A lysine projecting from a loop of HisH, a subunit of imidazole glycerol phosphate synthase from Bacteroides fragilis, was the most distinctive residue of the target site. Glutamates from the strands of the starting design, a 92-residue minibinder, clustered around its positive charge.

Target sequence: MKVAVIKYNAGNIRSVDYALKRLGVEAVITSDKEVLKAADKVIFPGVGEAETTMLHLKESGMDRFIKELRQPVLGICLGMQLMCRFSEEGNVDCLGIFDTDVKRFAPRKHEEKVPHMGWNTISCLKSDLFKGFTRDEFVYFVHSYYVPVSEFTAAETDYIRPFSAALHKDNFYATQFHPEKSGEAGERIIKNFLEL

Starting design: MRFERETSEDYRMIIGLVEPGIEYNVYYRNKNGSVLAEADDLGEYDEPSDTITLFVEKSDFEDPEELDRILEEIAEYLAEETGRKVEIERIN

Folding the sequences together gives this model.
């Protein structure tokens, strides 16, 4: 099985690569579109801010290329948000795979800190990513922007308000949390993705 | 779980504990911007290193020299709080 991780101008690829190695997978980390297209599974990690990342993707043609992928694709954190239509982070149009927006948390109390940083549960599970889950599991979140609950929502988390912890449409899967940093539950989610 | 060092309207540092002694996320903010950084033990899976490597996940600081100074401040704080040696890695 060929697994590829999309390489672009940002970090966090190391954590994803280590998680794949723990599962016995040697991924190809590349920006080469032909290698990505030939892979059986594609992982789209994400760090950086939405506006500058979208500019980079557009300059390389990667924005159009990602939307045209037909194999299972997993977006992680910023990668999930870039798959949406629009992000308040920089007020930028994104890939538009999911027709929903990314919004900034609006705390109502002092104790509602932004970013949402730490372990929290996922619930309302509606995807093969969560095959074998029998209860709400804790996963690791670190984000200041969120996607509201919608028809694309594959998991929910409650922080300040309920939001989409995961999204799914066709061959595109995404998590707001970092499965590569979420211990046994996160490894299960990555393994389920790889078995799609 | 997280550790929080002195907060004010213009300053905040939060350390998110992902895995004790091995992996942390750090959020830092001042009046000029914010940075989200990751500190991680990048040793071999069966041969952990003696150090944690710190690198940027996300930043909106415009001045790269200010970001470098902030990363040094983060590394120093993290080394103090964890008892680990911390290095800064520039990914780009």
């Amino acid at each position: 099985m060929k697994v590829a991780v999309i390489k672009y101008n940002a970090g966090n690829i190391r954590s994803v690569d280590y998680a794949l190695k723990r599962l016995g997978v040697e991924a190809v980390i590349t920006s080469d579109k032909e290698v990505l297209k030939a892979a059986d599974k594609v992982i789209f990690p994400g760090v950086g801010e939405a506006e500058t990342t979208m500019l980079h993707l557009k300059e390389s043609g990667m924005d159009r290329f990602i939307k045209e992928l037909r194999q299972p694709v997993l977006g992680i954190c910023l990668g999930m948000q870039l798959m949406c239509r629009f992000s308040e982070e920089g007020n930028v149009d994104c890939l538009g795979i999911f027709d929903t927006d990314v919004k900034r948390f609006a705390p109502r109390k002092h104790e509602e800190k932004v970013p949402h940083m730490g372990w929290n549960t996922i619930s309302c599970l509606k995807s093969d990513l969560f095959k074998g889950f029998t209860r709400d599991e804790f996963v690791y979140f670190v984000h200041s922007y969120y996607v509201p609950v919608s028809e694309f929502t594959a998991a929910e988390t409650d922080y300040i308000r309920p939001f989409s912890a995961a999204l799914h449409k066709d061959n595109f899967y995404a998590t707001q949390f970092h499965p590569e940093k979420s211990g046994e539950a996160g490894e299960r989610i990555i393994k389920n993705f790889l078995e799609l | 779980m997280r550790f929080e060092r002195e907060t004010s309207e213009d300053y905040r540092m939060i350390i998110g504990l992902v895995e004790p002694g091995i992996e942390y996320n750090v959020y830092y903010r001042n009046k000029n911007g914010s940075v989200l950084a990751e500190a991680d033990d990048l040793g071999e899976y069966d041969e952990p290193s003696d150090t944690i490597t710190l690198f940027v996940e996300k930043s909106d600081f415009e001045d790269p020299e200010e970001l470098d100074r902030i990363l040094e401040e983060i590394a120093e704080y993290l080394a103090e709080e964890t008892g680990r040696k911390v290095e800064i890695e520039r990914i780009n």

All structures and outcomes here were predictions, with no affinity measurements behind them. At the outset, binder Glu23, Glu38 and Glu57 formed salt bridges with that lysine, Lys181. Binder Ile14, Asn25, Tyr27 and Leu36 lay against target Met117, Tyr140, Pro115 and Val142, respectively, while Leu42, in the binder's first helix, met target Arg14 and Tyr18. A script chose the edits, and each mutant was made from the running best and compared with it.

The first mutant, V18I with E23Q, ranked about the same as the starting design and was not kept. In a binder loop, Ile18 rested against target Tyr140 and Lys181 as valine had. On the second strand, neutral Gln23 exchanged the salt bridge to Lys181 for a hydrogen bond to target Ser15, suggesting that this charge pair was dispensable in that setting.

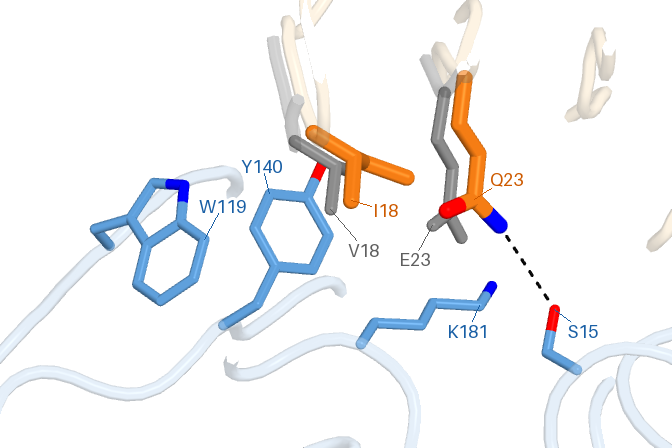
V18I and E23Q near target Ser15, Trp119, Tyr140 and Lys181, with old side chains gray, new ones orange and target residues blue. Here and below, any dashes link polar atoms that lie close in one sampled model; the discussion ignores those that don't recur across predictions.

With L42W, G43Y and I91H, predicted affinity fell sharply. Binder Leu42 had fitted against the target helix bearing Arg14 and Tyr18, whereas Gly43 and Ile91 had no steady partners. The mutant could not be placed reliably. Adjacent aromatic rings may have crowded the meeting of the helices, although no edit was tested alone.

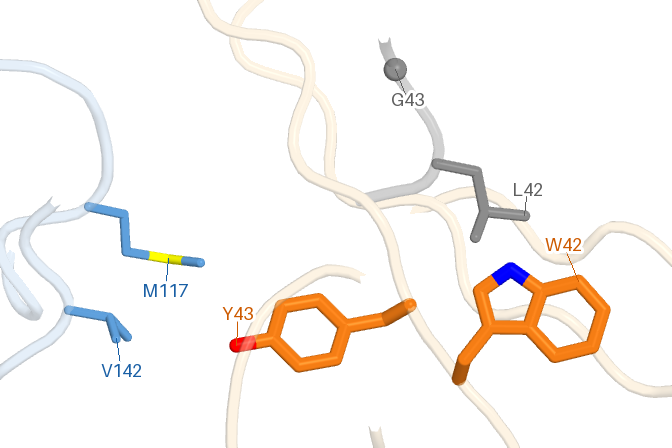
L42W and G43Y with target Met117 and Val142, the old binder overlaid on the new pose.

The pair N25D and N92F improved the modelled interface slightly and became the running best. On the binder's second strand, Asp25 preserved asparagine's hydrogen bond and packing with target Tyr140 and added a salt bridge to Lys181, although binder Glu57 lost its own bridge to that lysine. Adding charge without changing size plausibly helped, but terminal Phe92, despite having no steady target contact, could not be excluded as a contributor.

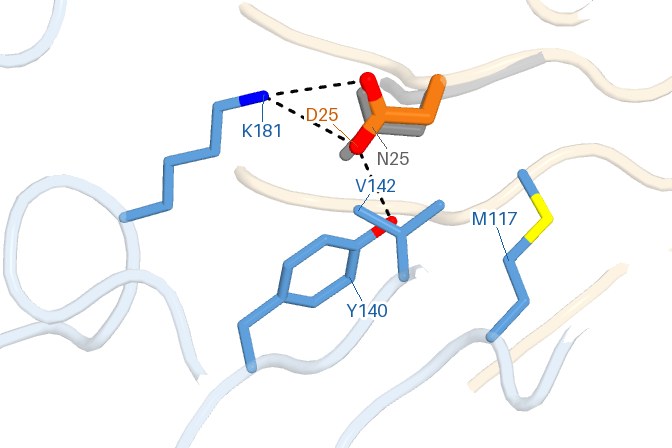
N25D among target Met117, Tyr140, Val142 and Lys181.

Combining Y27I with E38Y gave a mutant that ranked far worse. Binder Tyr27 had covered target Pro115 and Met117, and Glu38, on the third strand, had bonded to target Asn12 and Lys181. No dependable pose remained to show whether the lost ring, the lost charge or the new bulk was responsible.

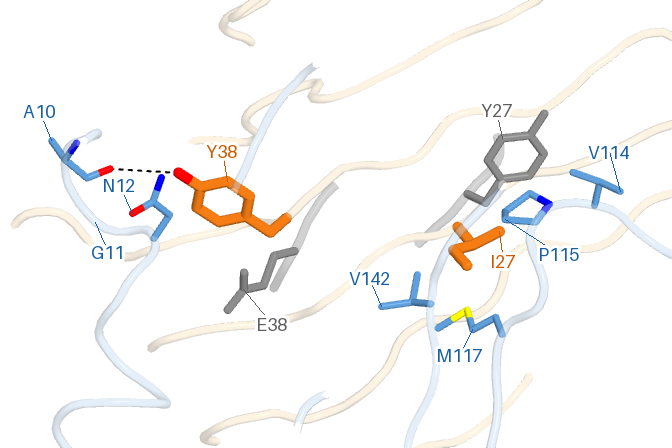
E38Y and Y27I with target Asn12, Pro115, Met117 and Val142.

After E6P and D25E, the modelled interface deteriorated severely, leaving the binder's placement uncertain. Loop residue Glu6 had only grazed target His110 and Lys113. Glutamate retained the charge of binder Asp25, but its extra methylene may have spoiled the fit to target Tyr140 and Lys181; alternatively, proline may have distorted the loop.

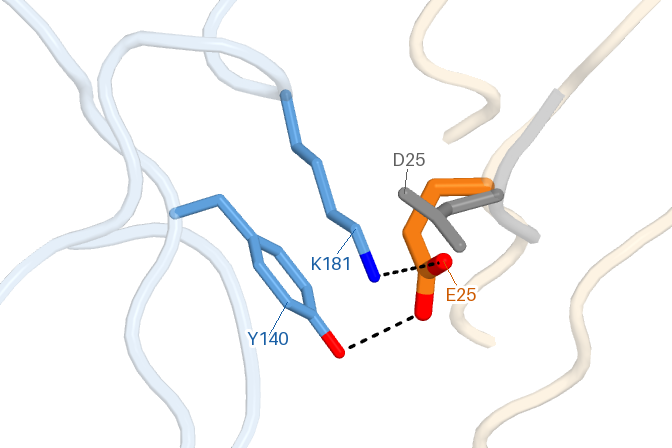
D25E beside target Tyr140 and Lys181, with the old binder superposed on the new pose.

For R2M with V26L, predicted affinity fell slightly. Both binder positions merely brushed target Met117 before and after, and so explained little. Elsewhere, the binder's backbone gained hydrogen bonding to target Arg14, but Leu17 lost its backbone hydrogen bond to target Trp119 and Tyr27 its packing against Met117, perhaps a marginally unfavorable exchange.

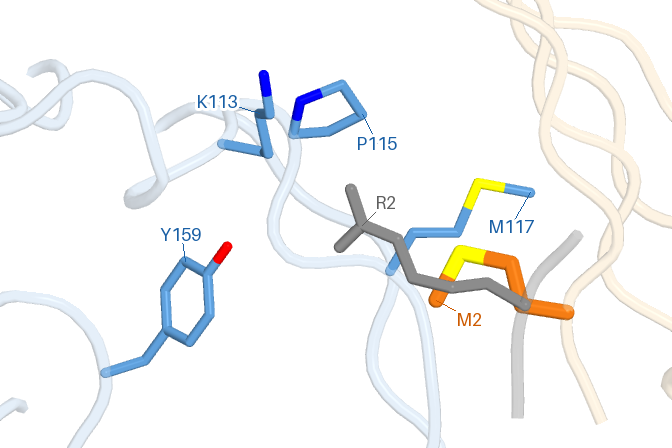
R2M near target Lys113, Pro115, Met117 and Tyr159.

The D25R and F55R mutant ranked far worse and had no well-defined pose. Binder Asp25 had paired with target Lys181, and Phe55, on the fourth strand, had leaned on target Asn12. Repulsion between Arg25 and the lysine was a reasonable explanation, though inseparable from any effect of Arg55.

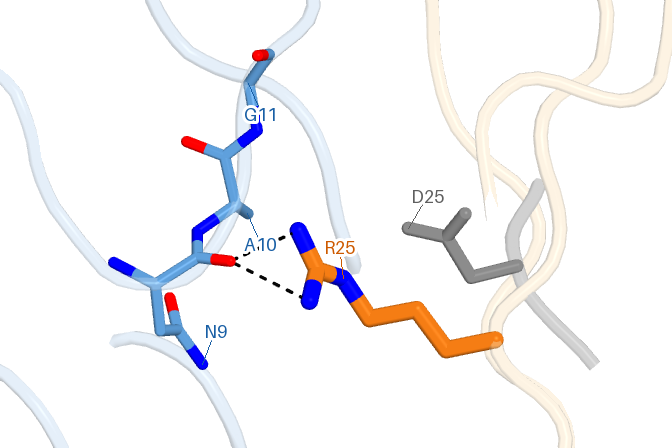
D25R with target Asn9, Ala10 and Gly11, the old binder aligned to the new pose.

Introducing G16V and V18K left predicted affinity essentially unchanged, and neither edit was retained. Val16, on the binder's first strand, packed against target Met117, Gly118 and Tyr140, where glycine had made little contact. Binder Lys18 preserved valine's packing but brought a like charge near target Lys181, and the salt bridge from binder Glu23 disappeared. Gains and losses may have cancelled.

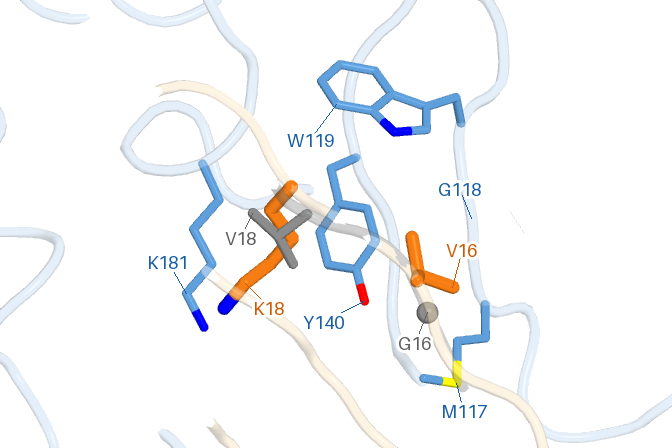
V18K and G16V beside target Met117, Gly118, Trp119, Tyr140 and Lys181.

When D40Q, E57Q and I91L were combined, the modelled interface deteriorated greatly. Binder Asp40 had hydrogen-bonded to target Asn12 and Glu57 had touched target Val47, while Ile91 lacked a steady contact. Removing acidic groups near a site containing Arg14 and Lys181 may have weakened electrostatic attraction, but the new pose was too uncertain to confirm this.

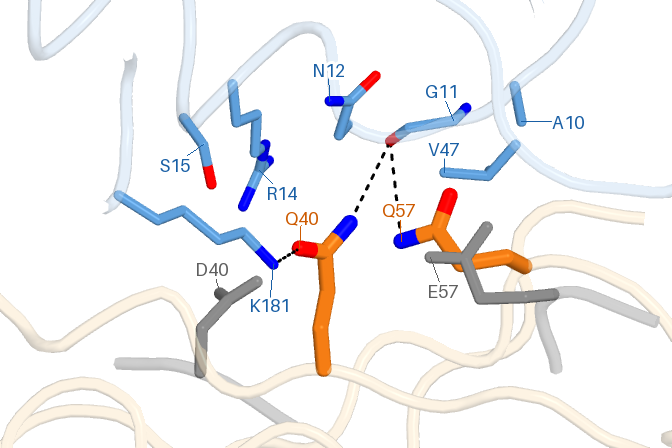
E57Q and D40Q with target Asn12, Arg14, Ser15, Val47 and Lys181.

Under R12Y and E38T, predicted affinity fell steeply, and no reliable complex emerged. Binder Arg12 had packed against target Lys113 despite their like charges, and Glu38 had engaged target Asn12 and Lys181. Any relief of repulsion was apparently outweighed, whether by lost contacts or by a poor fit of the new side chains.

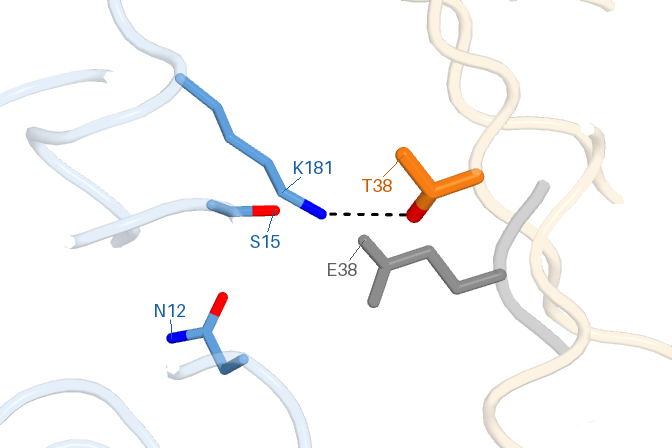
E38T near target Asn12, Ser15 and Lys181.

A mutant carrying R12Q, F55Q and K58S ranked worse, and its position on the target was unresolved. Binder Lys58 had lain against target Gly48 and formed a salt bridge with target Glu89, which short, neutral serine could not reproduce. The glutamines also replaced side chains that had met target Lys113 and Asn12, so the cause remained ambiguous.

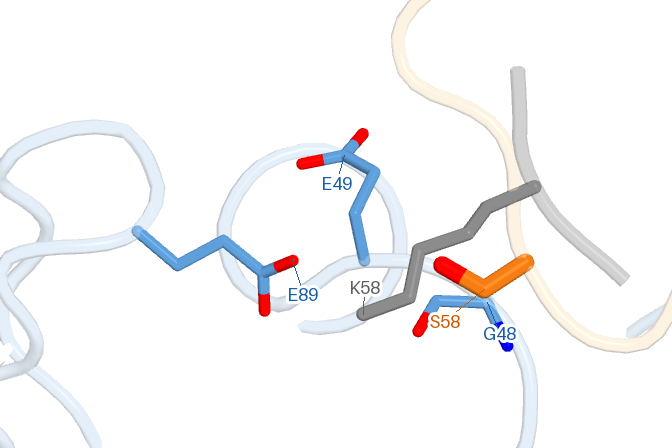
K58S beside target Gly48, Glu49 and Glu89.

With E6W and F55T, predicted affinity rose slightly, and both edits were carried forward. Binder Trp6 made no steady contact where glutamate had skimmed the target, and Thr55 only brushed target Asn12 and Arg14 where phenylalanine had packed against Asn12. These lighter contacts did not explain the gain.

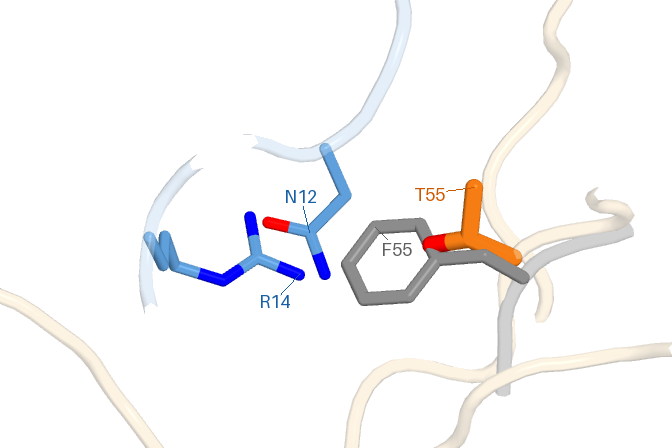
F55T next to target Asn12 and Arg14.

The combination of I14F, L42Q and E57Y ranked far worse and yielded no trustworthy pose. Binder Ile14 had sat against target Met117 and Tyr140, Leu42 against target Arg14 and Tyr18, and the backbone of Glu57 had hydrogen-bonded to that of target Gly48. The rings may have been too bulky, or polar glutamine a poor substitute for leucine's hydrophobic surface.

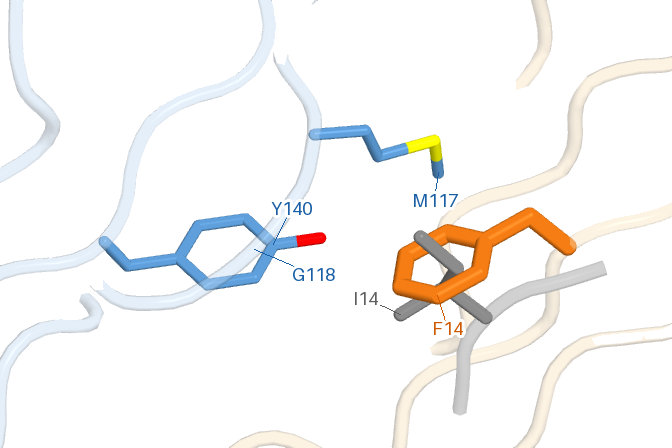
I14F with target Met117, Gly118 and Tyr140, the old binder overlaid on the new pose.

Following M1S and L42F, the modelled interface deteriorated drastically, and the binder could no longer be located with confidence. Its Met1 had scarcely reached target Trp119, making the replacement of Leu42 the likelier cause. Tryptophan, glutamine and phenylalanine had now each accompanied a large decline, suggesting that target Arg14 and Tyr18 suited leucine's particular size and aliphatic shape.

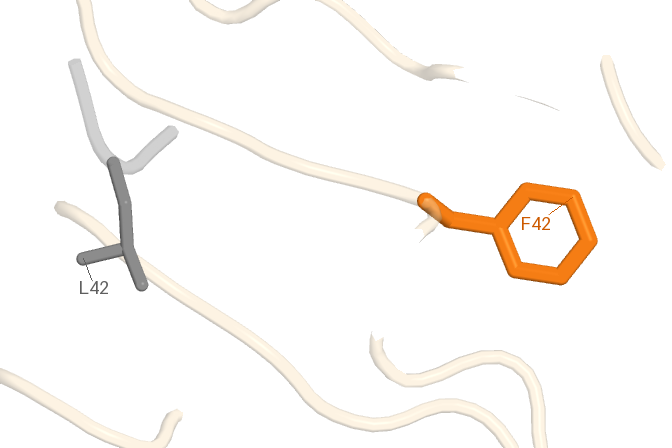
L42F with the old binder superposed on the new pose and no target residue near enough to draw.

For E23D with V26M, predicted affinity fell by a wide margin, with no dependable pose. Binder Glu23 had reached target Ser15 and Lys181, while Val26 had only grazed target Met117. Since glutamine had been tolerated at position 23, length may have mattered more than charge there, although Met26 could also have disturbed the strand.

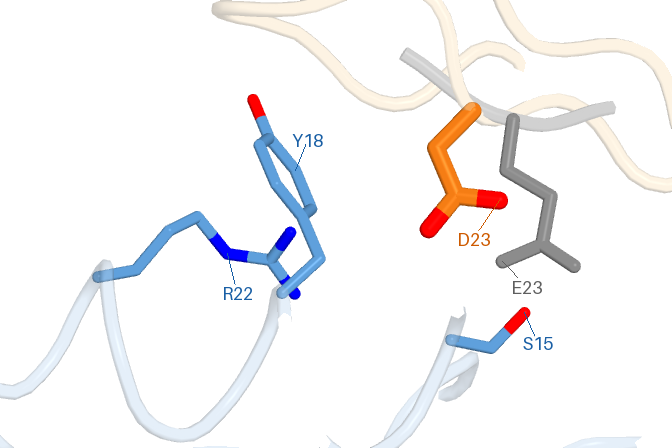
E23D with target Ser15, Tyr18 and Arg22, the old binder aligned to the new pose.

The F3L and T55R mutant ranked far worse, and its placement was doubtful. Binder Phe3 had lacked a steady target partner, and Thr55 had lightly touched target Asn12 and Arg14. Both mutants containing Arg55 fared badly, consistent with repulsion from target Arg14, though neither isolated that edit.

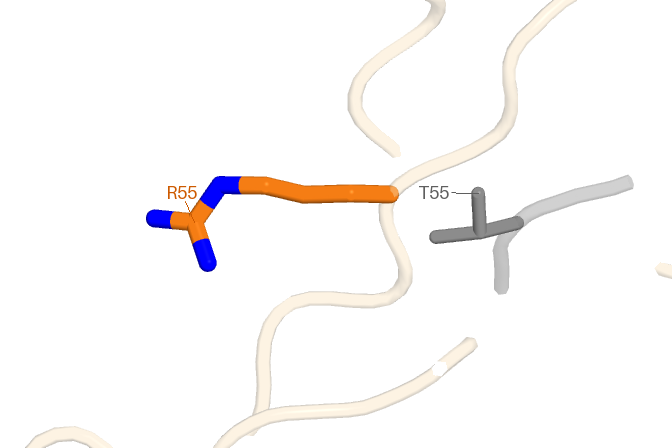
T55R with the old binder overlaid on the new pose and no target residue within drawing range.

With I14G, E38S and E44F, the modelled interface improved, and the mutant became the running best. Binder Gly14 only skimmed target Met117 and Tyr140, where isoleucine had packed. Ser38 gave up the salt bridge to target Lys181, and Phe44, in the first helix, lacked the earlier backbone hydrogen bond to target Tyr18. These losses did not explain the gain, although smaller side chains at 14 and 38 may have let the sheet settle differently. The result also argued against blaming lost charge alone for the declines involving E38Y and E38T.

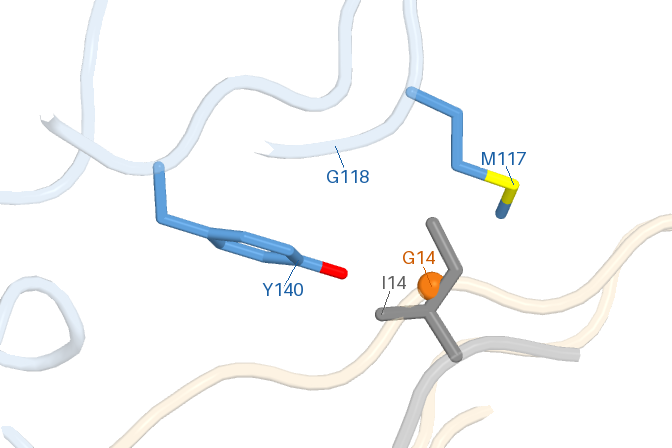
I14G beside target Met117, Gly118 and Tyr140.

That mutant was the overall best, carrying E6W, I14G, N25D, E38S, E44F, F55T and N92F. It ranked far better than the starting design, and its interface was predicted with moderate confidence.

Final design: MRFERWTSEDYRMGIGLVEPGIEYDVYYRNKNGSVLASADDLGFYDEPSDTITLTVEKSDFEDPEELDRILEEIAEYLAEETGRKVEIERIF

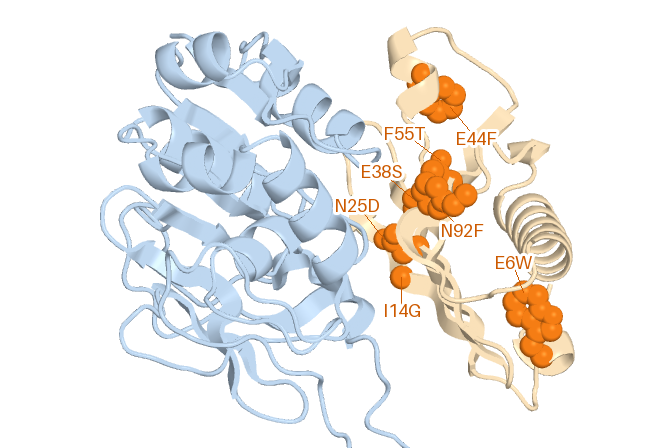
The final complex, with the target pale blue, the binder pale orange and side chains differing from the start as orange spheres.

Taken together, the predictions favored a binder that met target Ser15 and Lys181 with a long polar side chain at position 23, and target Tyr140 with a short hydrogen-bonding one at 25. Aspartate served there, although its salt bridge was absent from the final model. They also favored leucine at 42 against target Arg14 and Tyr18. The best design retained aromatic Tyr27 over target Pro115 and Met117, Arg12 along target Lys113 and Met117, Glu57 against target Val47, and positively charged Lys58 opposite target Glu89. Backbone hydrogen bonds to the target from binder Ile15, Leu17, Val18 and Glu19, together with contacts from Leu36, Tyr45 and Asp46, completed the interface, but their importance was largely untested.

Small side chains were accommodated at binder positions 14 and 38, and threonine at 55, so extra packing or extra salt bridges were no sure guide to rank. Because every mutant combined edits, each preference remained an inference. Within that limit, the predictions favored avoiding aromatic residues or glutamine at 42, arginine at 55, a shortened side chain at 23, and a lengthened or positive one at 25.